The target is RelE, the toxin of a bacterial toxin–antitoxin pair, or addiction module.

Target sequence: MRVEYDPDFLKQLKKLDVRIRNRFKKVIIIFSKDPNNSVLNNHKLKDEWVGYRSIDVTNDYRAIYEEVKVGNETFAYFSAFGTHEELYSSIN

The site on it combines strands, neighbouring loops and parts of helices, with acidic, basic and hydrophobic side chains on display. Our binder is a nanobody, whose binding loops are called CDR1, CDR2 and CDR3.

Starting nanobody: QVQLVESGGGLVQAGGSLRLSCAASGFTIIFQPMYWYRQAPGKEREWVAAITFSGDEIEYADSVKGRFTISRDNAKNTVYLQMNSLKPEDTAVYYCYVNKQNKYWGQGTQVTVSA

The predicted pose of the binder on its target:
Amino acid sequence: MRVEYDPDFLKQLKKLDVRIRNRFKKVIIIFSKDPNNSVLNNHKLKDEWVGYRSIDVTNDYRAIYEEVKVGNETFAYFSAFGTHEELYSSIN
Amino acid sequence: QVQLVESGGGLVQAGGSLRLSCAASGFTIIFQPMYWYRQAPGKEREWVAAITFSGDEIEYADSVKGRFTISRDNAKNTVYLQMNSLKPEDTAVYYCYVNKQNKYWGQGTQVTVSA
């Protein structure tokens, strides 16, 4: 799975502790080889995030992406990075 | 700077049609889901439709399914909502929305459907 990043996603990631950034780097390697790997907890989102998918980065950090299809190619476009509370607070 | 600007609202009789536009700037619409919401007076904002880049997931609220069509024009960086068979209960301010690292709302466009 080829990956691309929204500029604001990258800005958010740069603000975080180096340990979180390093964990994301490890997670994205797993994701690129097999986005369905069970450790990722990859699932479709609903409500205000409908059309997006989520993968786990740490116990509480998530990365939010959309699958983008161009011809016969699919890539992942990562749009948001944050904790479960930061990303899903409006769901409560 | 992300901005969303809605247009195309107005007054229409029941059974009529309108096409709303949402012009986006500061990002490209083709890489994430785009949404329409609406808010009637005295009510909470409610989801109306969503479109993904792939077109594999176009979704509608049950109340508008079969009457409304969401679409996009990538060259114009614009999302549309074609509203057909309009009913008085469709009267609301319609908002374009993108949910990314931050949440971005347009200013809204008024749709009024008279009996």
């Amino acid at each position: 799975m080829r990956v691309e990043y929204d500029p604001d996603f990258l800005k958010q990631l740069k603000k975080l502790d180096v340990r979180i950034r390093n964990r994301f780097k490890k997670v994205i390697i797993i994701f690129s080889k097999d986005p369905n790997n069970s450790v990722l907890n990859n699932h479709k989102l609903k409500d205000e995030w409908v059309g997006y998918r989520s993968i786990d980065v740490t116990n509480d950090y998530r990365a939010i992406y959309e699958e983008v299809k161009v011809g016969n190619e699919t890539f992942a476009y990562f749009s948001a990075f944050g904790t479960h509370e930061e990303l899903y607070s409006s769901i409560n | 700077q992300v901005q969303l600007v809605e247009s195309g609202g107005g007054l229409v009789q029941a059974g009529g049609s309108l096409r709303l536009s949402c012009a986006a700037s500061g990002f490209t619409i083709i890489f994430q889901p785009m949404y329409w919401y609406r808010q009637a007076p005295g009510k909470e904002r409610e989801w109306v439709a969503a479109i993904t880049f792939s077109g594999d997931e176009i979704e509608y609220a049950d109340s508008v399914k079969g009457r409304f069509t969401i679409s996009r024009d990538n060259a114009k960086n614009t999302v549309y909502l074609q509203m057909n068979s309009l009913k008085p209960e469709d009267t609301a301010v319609y908002y374009c929305y993108v949910n990314k690292q931050n949440k971005y709302w347009g200013q809204g466009t008024q749709v009024t459907v008279s009996a």

Residues are numbered sequentially along each chain, without an antibody numbering scheme. Every structure and every change in binding here comes from computation, and none has been measured. Each step makes one replacement in the best design so far, which we call the current lead.

## Step 1: Asn99 in CDR3

We put arginine in place of the nanobody's Asn99, and binding is predicted to improve greatly. Asparagine hydrogen-bonds to the backbone of the target's Glu48, rests against Trp49 and makes a backbone hydrogen bond to Tyr52. Arginine keeps the Trp49 and Tyr52 contacts, forms a salt bridge with Glu48 and reaches the backbone of Leu87. A long, positive side chain seems to suit this acidic loop, even though the nanobody's Lys100 loses its salt bridge to the target's Asp8. This design becomes the current lead.

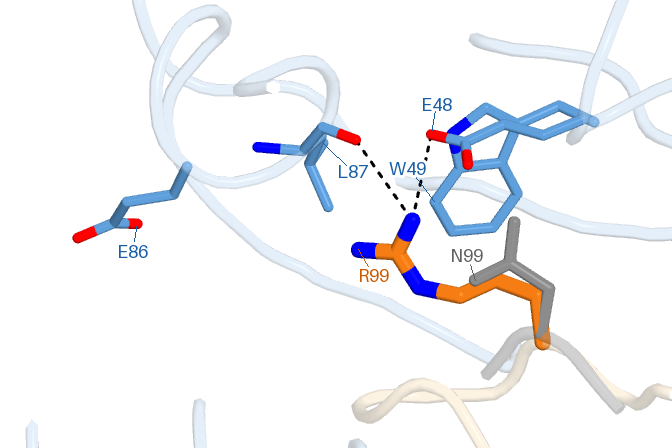
Arginine (orange) in place of Asn99 (gray), with the target's Glu48, Trp49, Glu86 and Leu87 in blue. In every panel, a dashed line is a polar contact in that particular model; the description keeps to bonds found in a majority of the models.

## Step 2: Gln101 in CDR3

Leucine in place of Gln101 is predicted to be highly deleterious. Glutamine lies against the target's Asp8, Gln12 and Ala80, pairs backbone to backbone with Ser79, and hydrogen-bonds to the backbone of Phe81. The leucine variant cannot be placed reliably on the target. Leucine has no polar tip, so the loss of the Phe81 bond is a plausible cause. Glutamine stays.

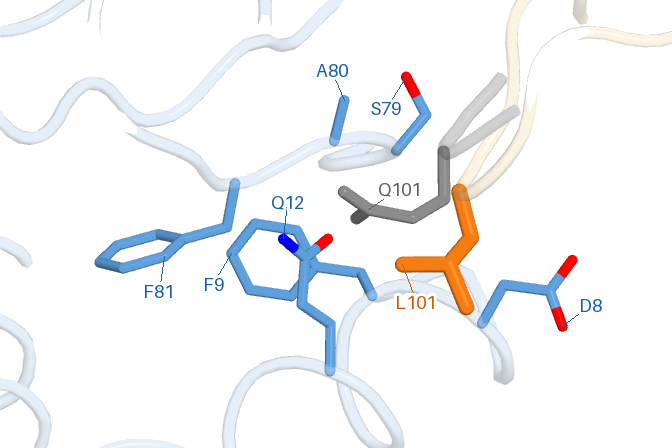
Leucine in place of Gln101, with the target's Asp8, Gln12, Ser79, Ala80 and Phe81.

## Step 3: Lys100 in CDR3

With tyrosine in place of Lys100, the prediction is severely impaired binding. Lysine forms a salt bridge with the target's Asp6, which an uncharged ring cannot reproduce. The variant has no dependable modelled position, so we cannot tell whether lost charge or added bulk matters more. We keep lysine.

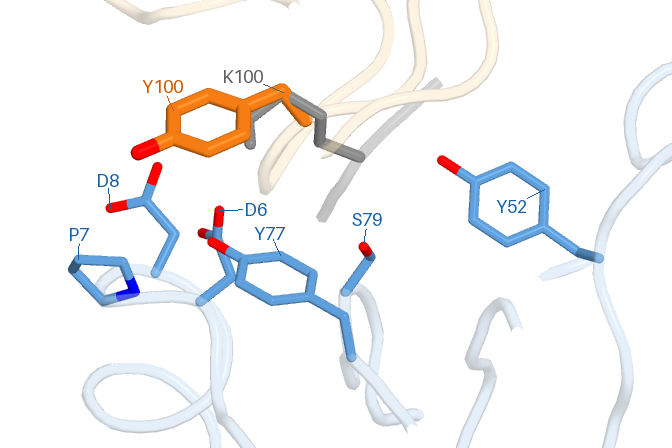
Tyrosine in place of Lys100, laid onto the earlier design's pose, with the target's Asp6, Pro7 and Asp8.

## Step 4: Arg99 in CDR3

Lysine in place of Arg99 is predicted to be very damaging. It still pairs with the target's Glu48 and contacts Trp49 and Tyr52, but the hydrogen bond to the Leu87 backbone is gone. Positive charge alone is apparently not enough. Arginine's flat guanidinium group offers more hydrogen-bond donors and a broader surface than lysine's amine, and either may matter. The current lead is unchanged.

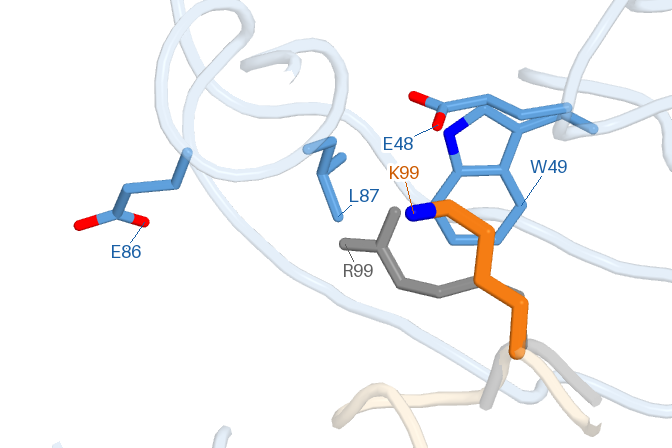
Lysine in place of Arg99, with the target's Glu48, Trp49, Glu86 and Leu87.

## Step 5: Arg99 in CDR3

Serine in place of Arg99 is predicted to impair binding sharply. No trustworthy arrangement of the complex emerges. Serine is short and neutral, so it presumably can neither replace the salt bridge to the target's Glu48 nor cover Trp49 as arginine does. Arginine remains.

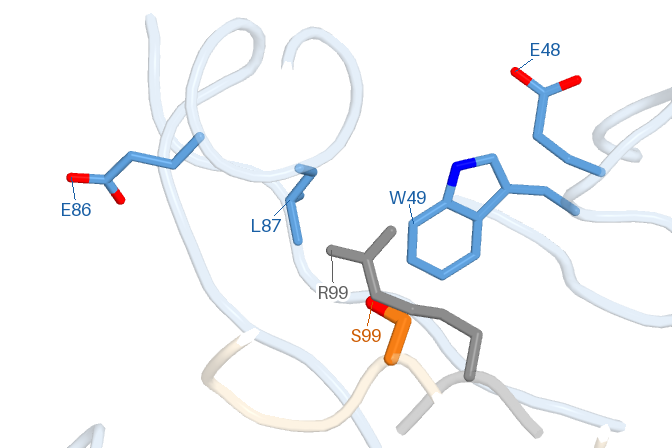
Serine in place of Arg99, with the target's Glu48, Trp49, Glu86 and Leu87.

## Step 6: Gln32 in CDR1

Asparagine in place of Gln32 is predicted to be neutral. Glutamine leans on the target's Tyr52, whereas the shorter amide hydrogen-bonds to Tyr52 and Ser79, and its backbone bonds to Glu66. New hydrogen bonds need not bring a net gain, since polar groups give up bonds to water to make them. We stay with glutamine.

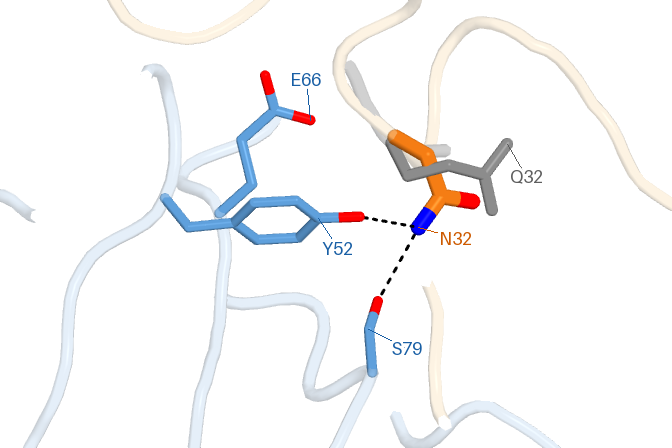
Asparagine in place of Gln32, with the target's Tyr52, Glu66 and Ser79.

## Step 7: Phe53 in CDR2

When we put leucine in place of Phe53, the replacement is predicted to be tolerated. Phenylalanine lies across the target's Val68, Lys69 and Val70, with a backbone hydrogen bond to Glu66. Leucine retains only the Val68 contact, which suggests that a smaller hydrophobic group suffices on this strand. With nothing gained, phenylalanine stays.

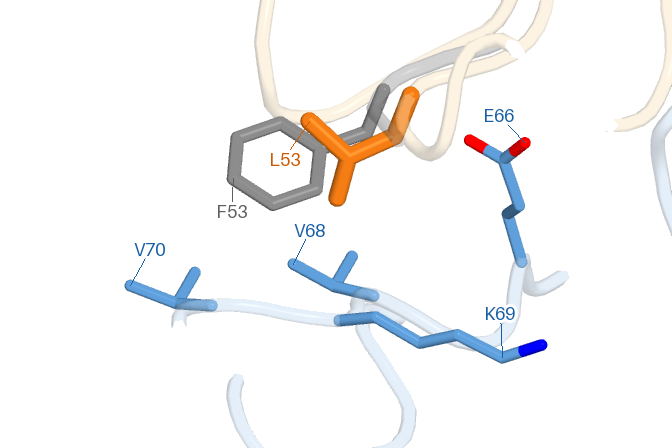
Leucine in place of Phe53, with the target's Glu66, Val68, Lys69 and Val70.

## Step 8: Gln101 in CDR3

Arginine in place of Gln101 is predicted to be strongly deleterious. The target's Asp8 might look like a partner for a positive charge, yet the variant finds no convincing position on the target. As both leucine and arginine fare badly, the space between Asp8, Gln12 and the Ser79–Phe81 strand probably calls for glutamine's particular size and neutral amide. We keep it.

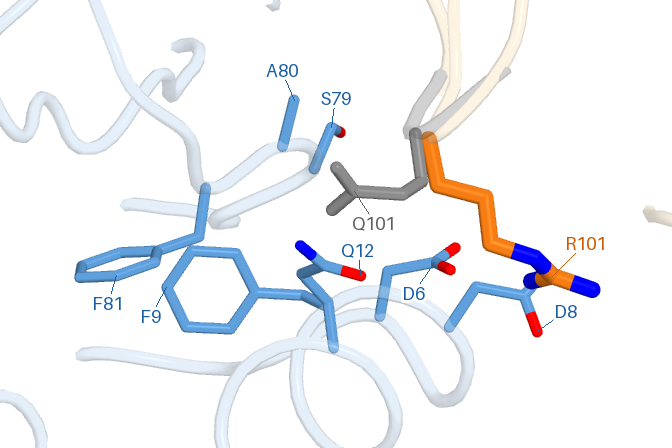
Arginine in place of Gln101, laid onto the earlier design's pose, with the target's Asp8, Gln12, Ser79 and Phe81.

## Step 9: Ile29 in CDR1

Asparagine in place of Ile29 is predicted to be highly advantageous. Isoleucine has no lasting contact with the target, while asparagine both sits against the target's Tyr77 and hydrogen-bonds to it. A small amide is a natural partner for tyrosine, with its flat ring and polar hydroxyl.

Contacts shift elsewhere too. The nanobody's Ala50 and Glu59 now meet the target's Val50, and its Asp56 gains a salt bridge with the target's Lys69, which Phe53 no longer touches. The benefit may therefore come partly from a resettling of the interface. This design, with Asn29 and Arg99, becomes the current lead.

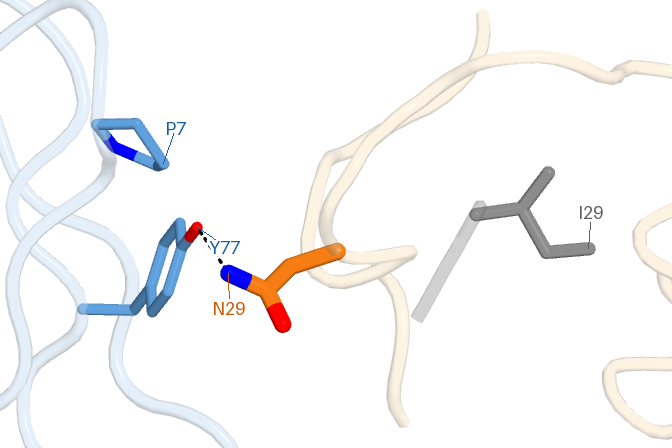
Asparagine in place of Ile29, with the old binder laid onto the new pose and the target's Pro7 and Tyr77 drawn.

## Step 10: Tyr104 in CDR3

Arginine in place of Tyr104 is predicted to do great damage to binding. Tyrosine only grazes the target's Asp8, and arginine makes no stable target contact, so local contacts do not explain the result.

Farther away, the nanobody's Tyr35 loses its hold on the target's Glu48 backbone and Val50, and its Thr52 leaves Gly51. Its Asn29, Trp47 and Arg99 gain contacts with the target's Glu66, Asp47 and Glu48 backbone, respectively. Perhaps the ring supports CDR3, and removing it changes how the nanobody sits. Tyrosine stays.

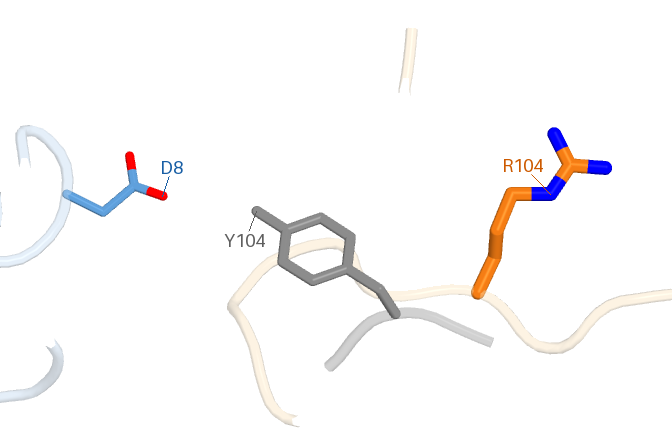
Arginine in place of Tyr104, with the target's Asp8.

## Step 11: Arg99 in CDR3

Lysine in place of Arg99, now alongside Asn29, is predicted to impair binding, clearly though less severely than before. Both side chains form a salt bridge with the target's Glu48 and contact Trp49 and Tyr52. In this lead arginine has no Leu87 bond to lose, so that bond cannot be the whole reason for its advantage. The shape of the guanidinium group may be what counts. We retain arginine.

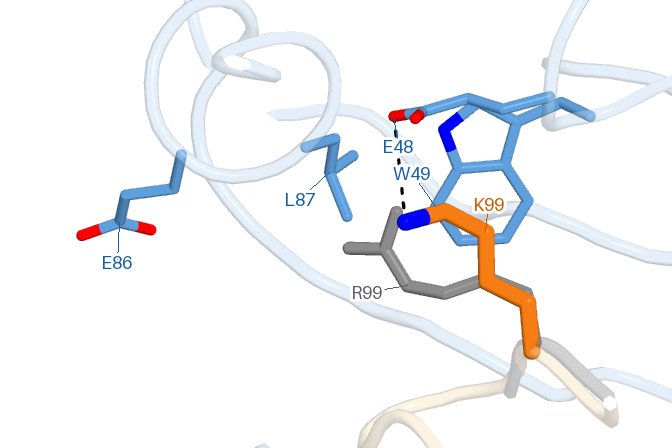
Lysine in place of Arg99, with the target's Glu48, Trp49, Glu86 and Leu87.

## Step 12: Pro33 in CDR1

For alanine in place of Pro33, the predicted effect is neutral. Proline nestles against the target's Gly51, Tyr52 and Glu66. Alanine keeps only the packing on Tyr52, but makes backbone hydrogen bonds to Tyr52 and Glu66, and the nanobody's Tyr35 also comes to touch Tyr52. Unlike proline, alanine has a backbone NH to donate, and the gains may offset the lost packing. Proline remains.

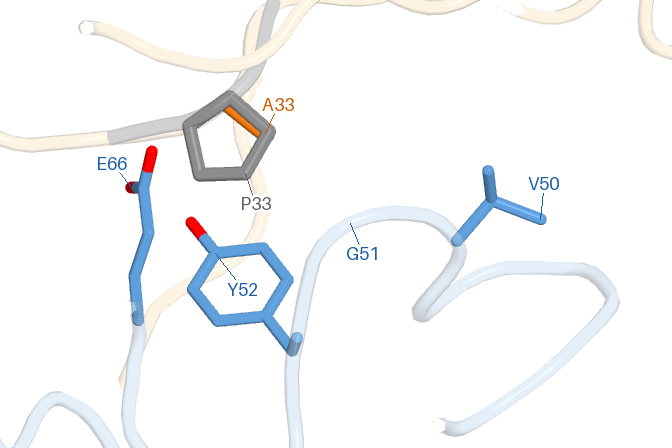
Alanine in place of Pro33, with the target's Val50, Gly51, Tyr52 and Glu66.

## Step 13: Phe31 in CDR1

Leucine in place of Phe31 is predicted to leave binding about the same. Phenylalanine covers a hydrophobic patch formed by the target's Val68, Phe75 and Tyr77. Leucine reaches only Tyr77, which the nanobody's Gln32 now touches as well. Full coverage of the patch seems unnecessary, but the current lead keeps its phenylalanine.

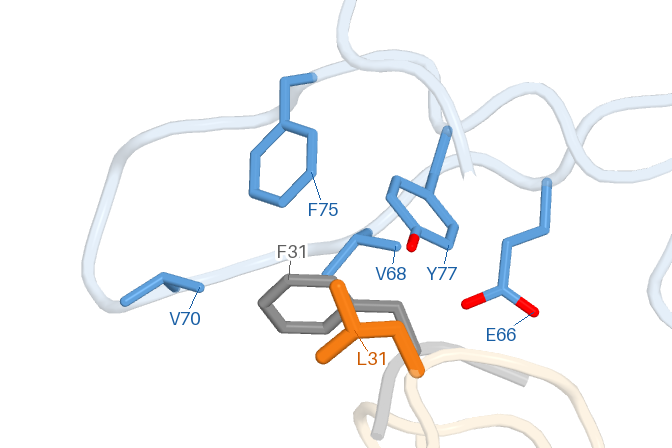
Leucine in place of Phe31, with the target's Val68, Phe75 and Tyr77.

## Step 14: Arg99 in CDR3

Tryptophan in place of Arg99 is predicted to be severely deleterious. The large ring presses against the target's Trp49, Tyr52, Ile64, Ala80, Leu87 and Ile91. It hydrogen-bonds to Ser90, which the nanobody's Lys103 now also touches, and the backbone bond to Tyr52 survives.

However, the Glu48 salt bridge disappears, and the nanobody's Thr52, Phe53 and Gln101 lose contacts with the target's Gly51, Glu66 and Asp8, respectively. Wider packing apparently cannot repay the missing charge and the disturbance elsewhere. Arginine stays.

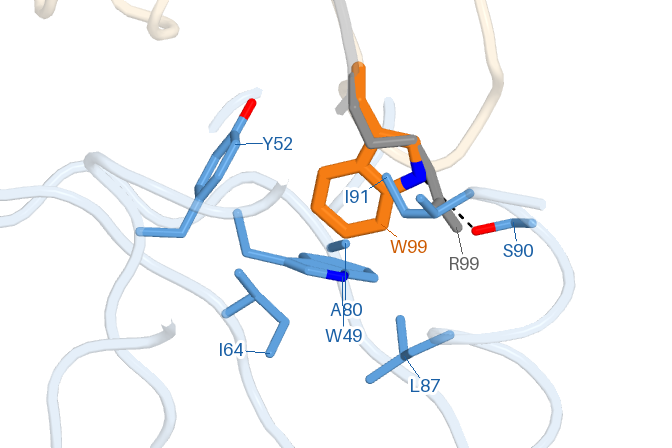
Tryptophan in place of Arg99, with the target's Trp49, Tyr52, Ile64, Ala80, Leu87, Ser90 and Ile91.

## Step 15: Lys103 in CDR3

Arginine in place of Lys103 is predicted to be neutral. In the current lead, lysine just brushes the target's Glu48 and its tail at Ser89, Ser90 and Asn92. Arginine forms a salt bridge with Glu48, hydrogen-bonds to the Ser89 backbone and lies against Ile91. These contacts may be worth little because a chain end is often mobile, and Glu48 already has Arg99 as a partner. We keep lysine.

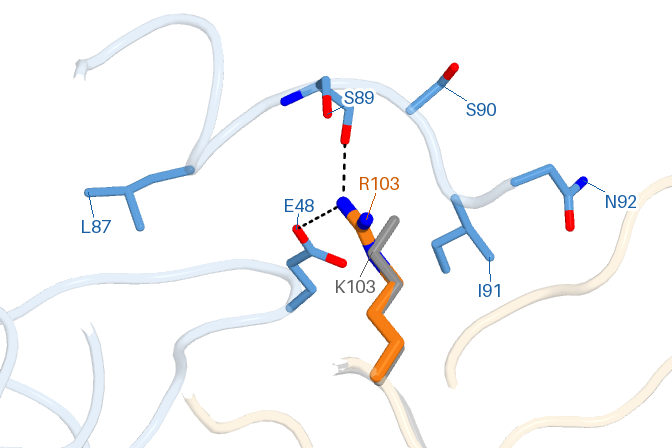
Arginine in place of Lys103, with the target's Glu48, Ser89, Ser90, Ile91 and Asn92.

## Step 16: Lys103 in CDR3

Serine in place of Lys103 is predicted to be tolerated. It has just a glancing contact with the target's Ser90. Since lysine, arginine and serine fare alike, neither charge nor length seems important at this position. The current lead stands.

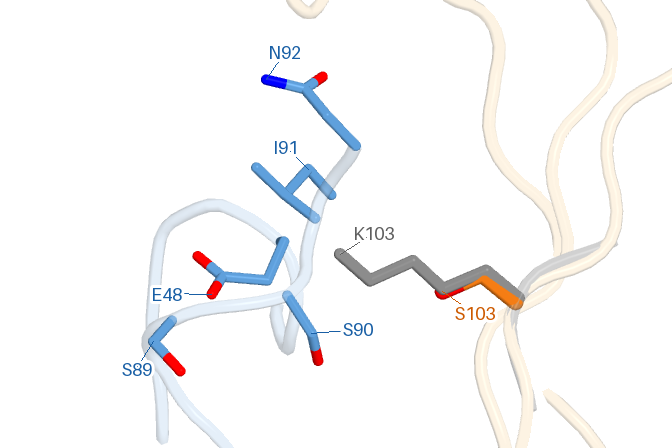
Serine in place of Lys103, with the target's Glu48, Ser89, Ser90 and Asn92.

## Step 17: Tyr35 in CDR1

With arginine in place of Tyr35, binding is predicted to be plainly impaired. Tyrosine hydrogen-bonds to the backbone of the target's Glu48 and Val50 and rests on both residues. Arginine preserves the hydrogen bonds and the Glu48 contact, but loses the packing on Val50. That valine probably favors a ring over a flexible, charged side chain. Tyrosine stays.

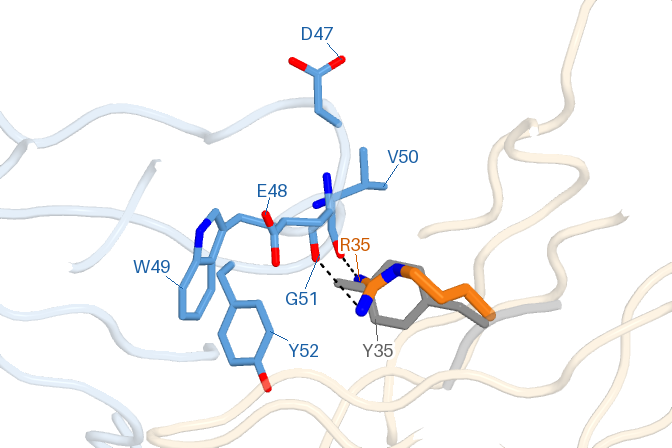
Arginine in place of Tyr35, with the target's Asp47, Glu48, Trp49 and Val50.

## Step 18: Tyr104 in CDR3

Phenylalanine in place of Tyr104 is predicted to be neutral. The faint contact with the target's Asp8 disappears, so that contact and the hydroxyl both look dispensable. Set beside the arginine result, this supports the idea that the ring has a structural role within the nanobody. We keep tyrosine.

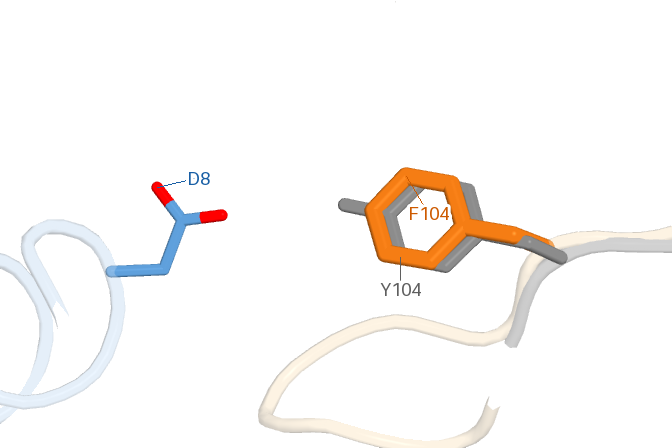
Phenylalanine in place of Tyr104, with the target's Asp8.

## Step 19: Glu59 in CDR2

Alanine in place of Glu59 is predicted to make no real difference to binding. Glutamate rests against the target's Val50, which alanine scarcely reaches. Valine offers no partner for a charge, and this contact seems to contribute little. Glutamate remains.

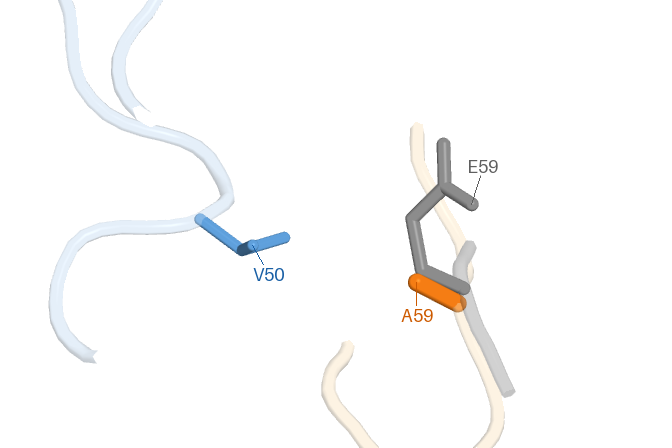
Alanine in place of Glu59, with the target's Val50.

## The resulting design

The best design overall is the lead from step 9, with arginine in place of Asn99 and asparagine in place of Ile29. It is predicted to bind far better than the starting nanobody, and its interface is modelled with confidence.

Final nanobody: QVQLVESGGGLVQAGGSLRLSCAASGFTNIFQPMYWYRQAPGKEREWVAAITFSGDEIEYADSVKGRFTISRDNAKNTVYLQMNSLKPEDTAVYYCYVRKQNKYWGQGTQVTVSA

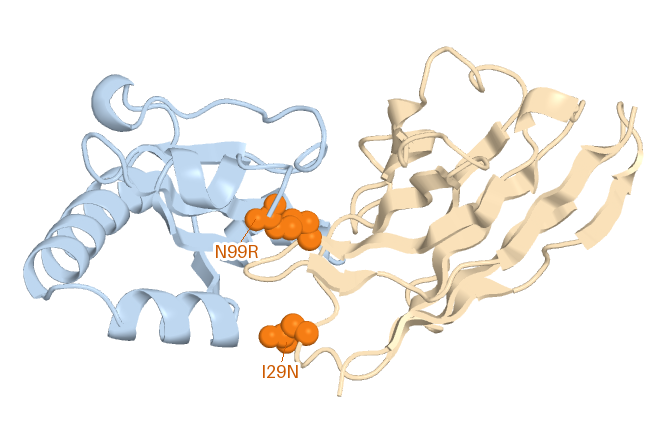
The whole final complex, with the target in pale blue, the nanobody in pale orange and the side chains that differ from the start as orange spheres.

## What this target wants from a binder

The predictions favor a closely specified CDR3. Position 99 calls for arginine, paired with the target's Glu48 and lying against Trp49. Position 100 favors lysine, facing the target's Asp6, and position 101 favors glutamine, bonded to the target's backbone at Ser79 and Phe81. Position 104 appears to need an aromatic ring, although it hardly meets the target.

In CDR1, the predictions favor asparagine at 29, against the target's Tyr77, and tyrosine at 35, which supplies both hydrogen bonds and packing to the Glu48–Val50 loop. Positions 31 and 53 accept phenylalanine or leucine on the target's hydrophobic strand surface, and positions 32, 33, 59 and 103 tolerate the replacements tried. The nanobody's Asp56 and Glu57 form salt bridges with the target's Lys69 and Lys44, but their importance is untested.

The predictions argue against lysine, serine or tryptophan at 99, tyrosine at 100 and leucine at 101. They also argue against adding arginine simply because an acidic residue is near, since it is predicted to be damaging at 35, 101 and 104. On this target, they favor a side chain whose shape and chemistry fit its spot over one that merely touches more.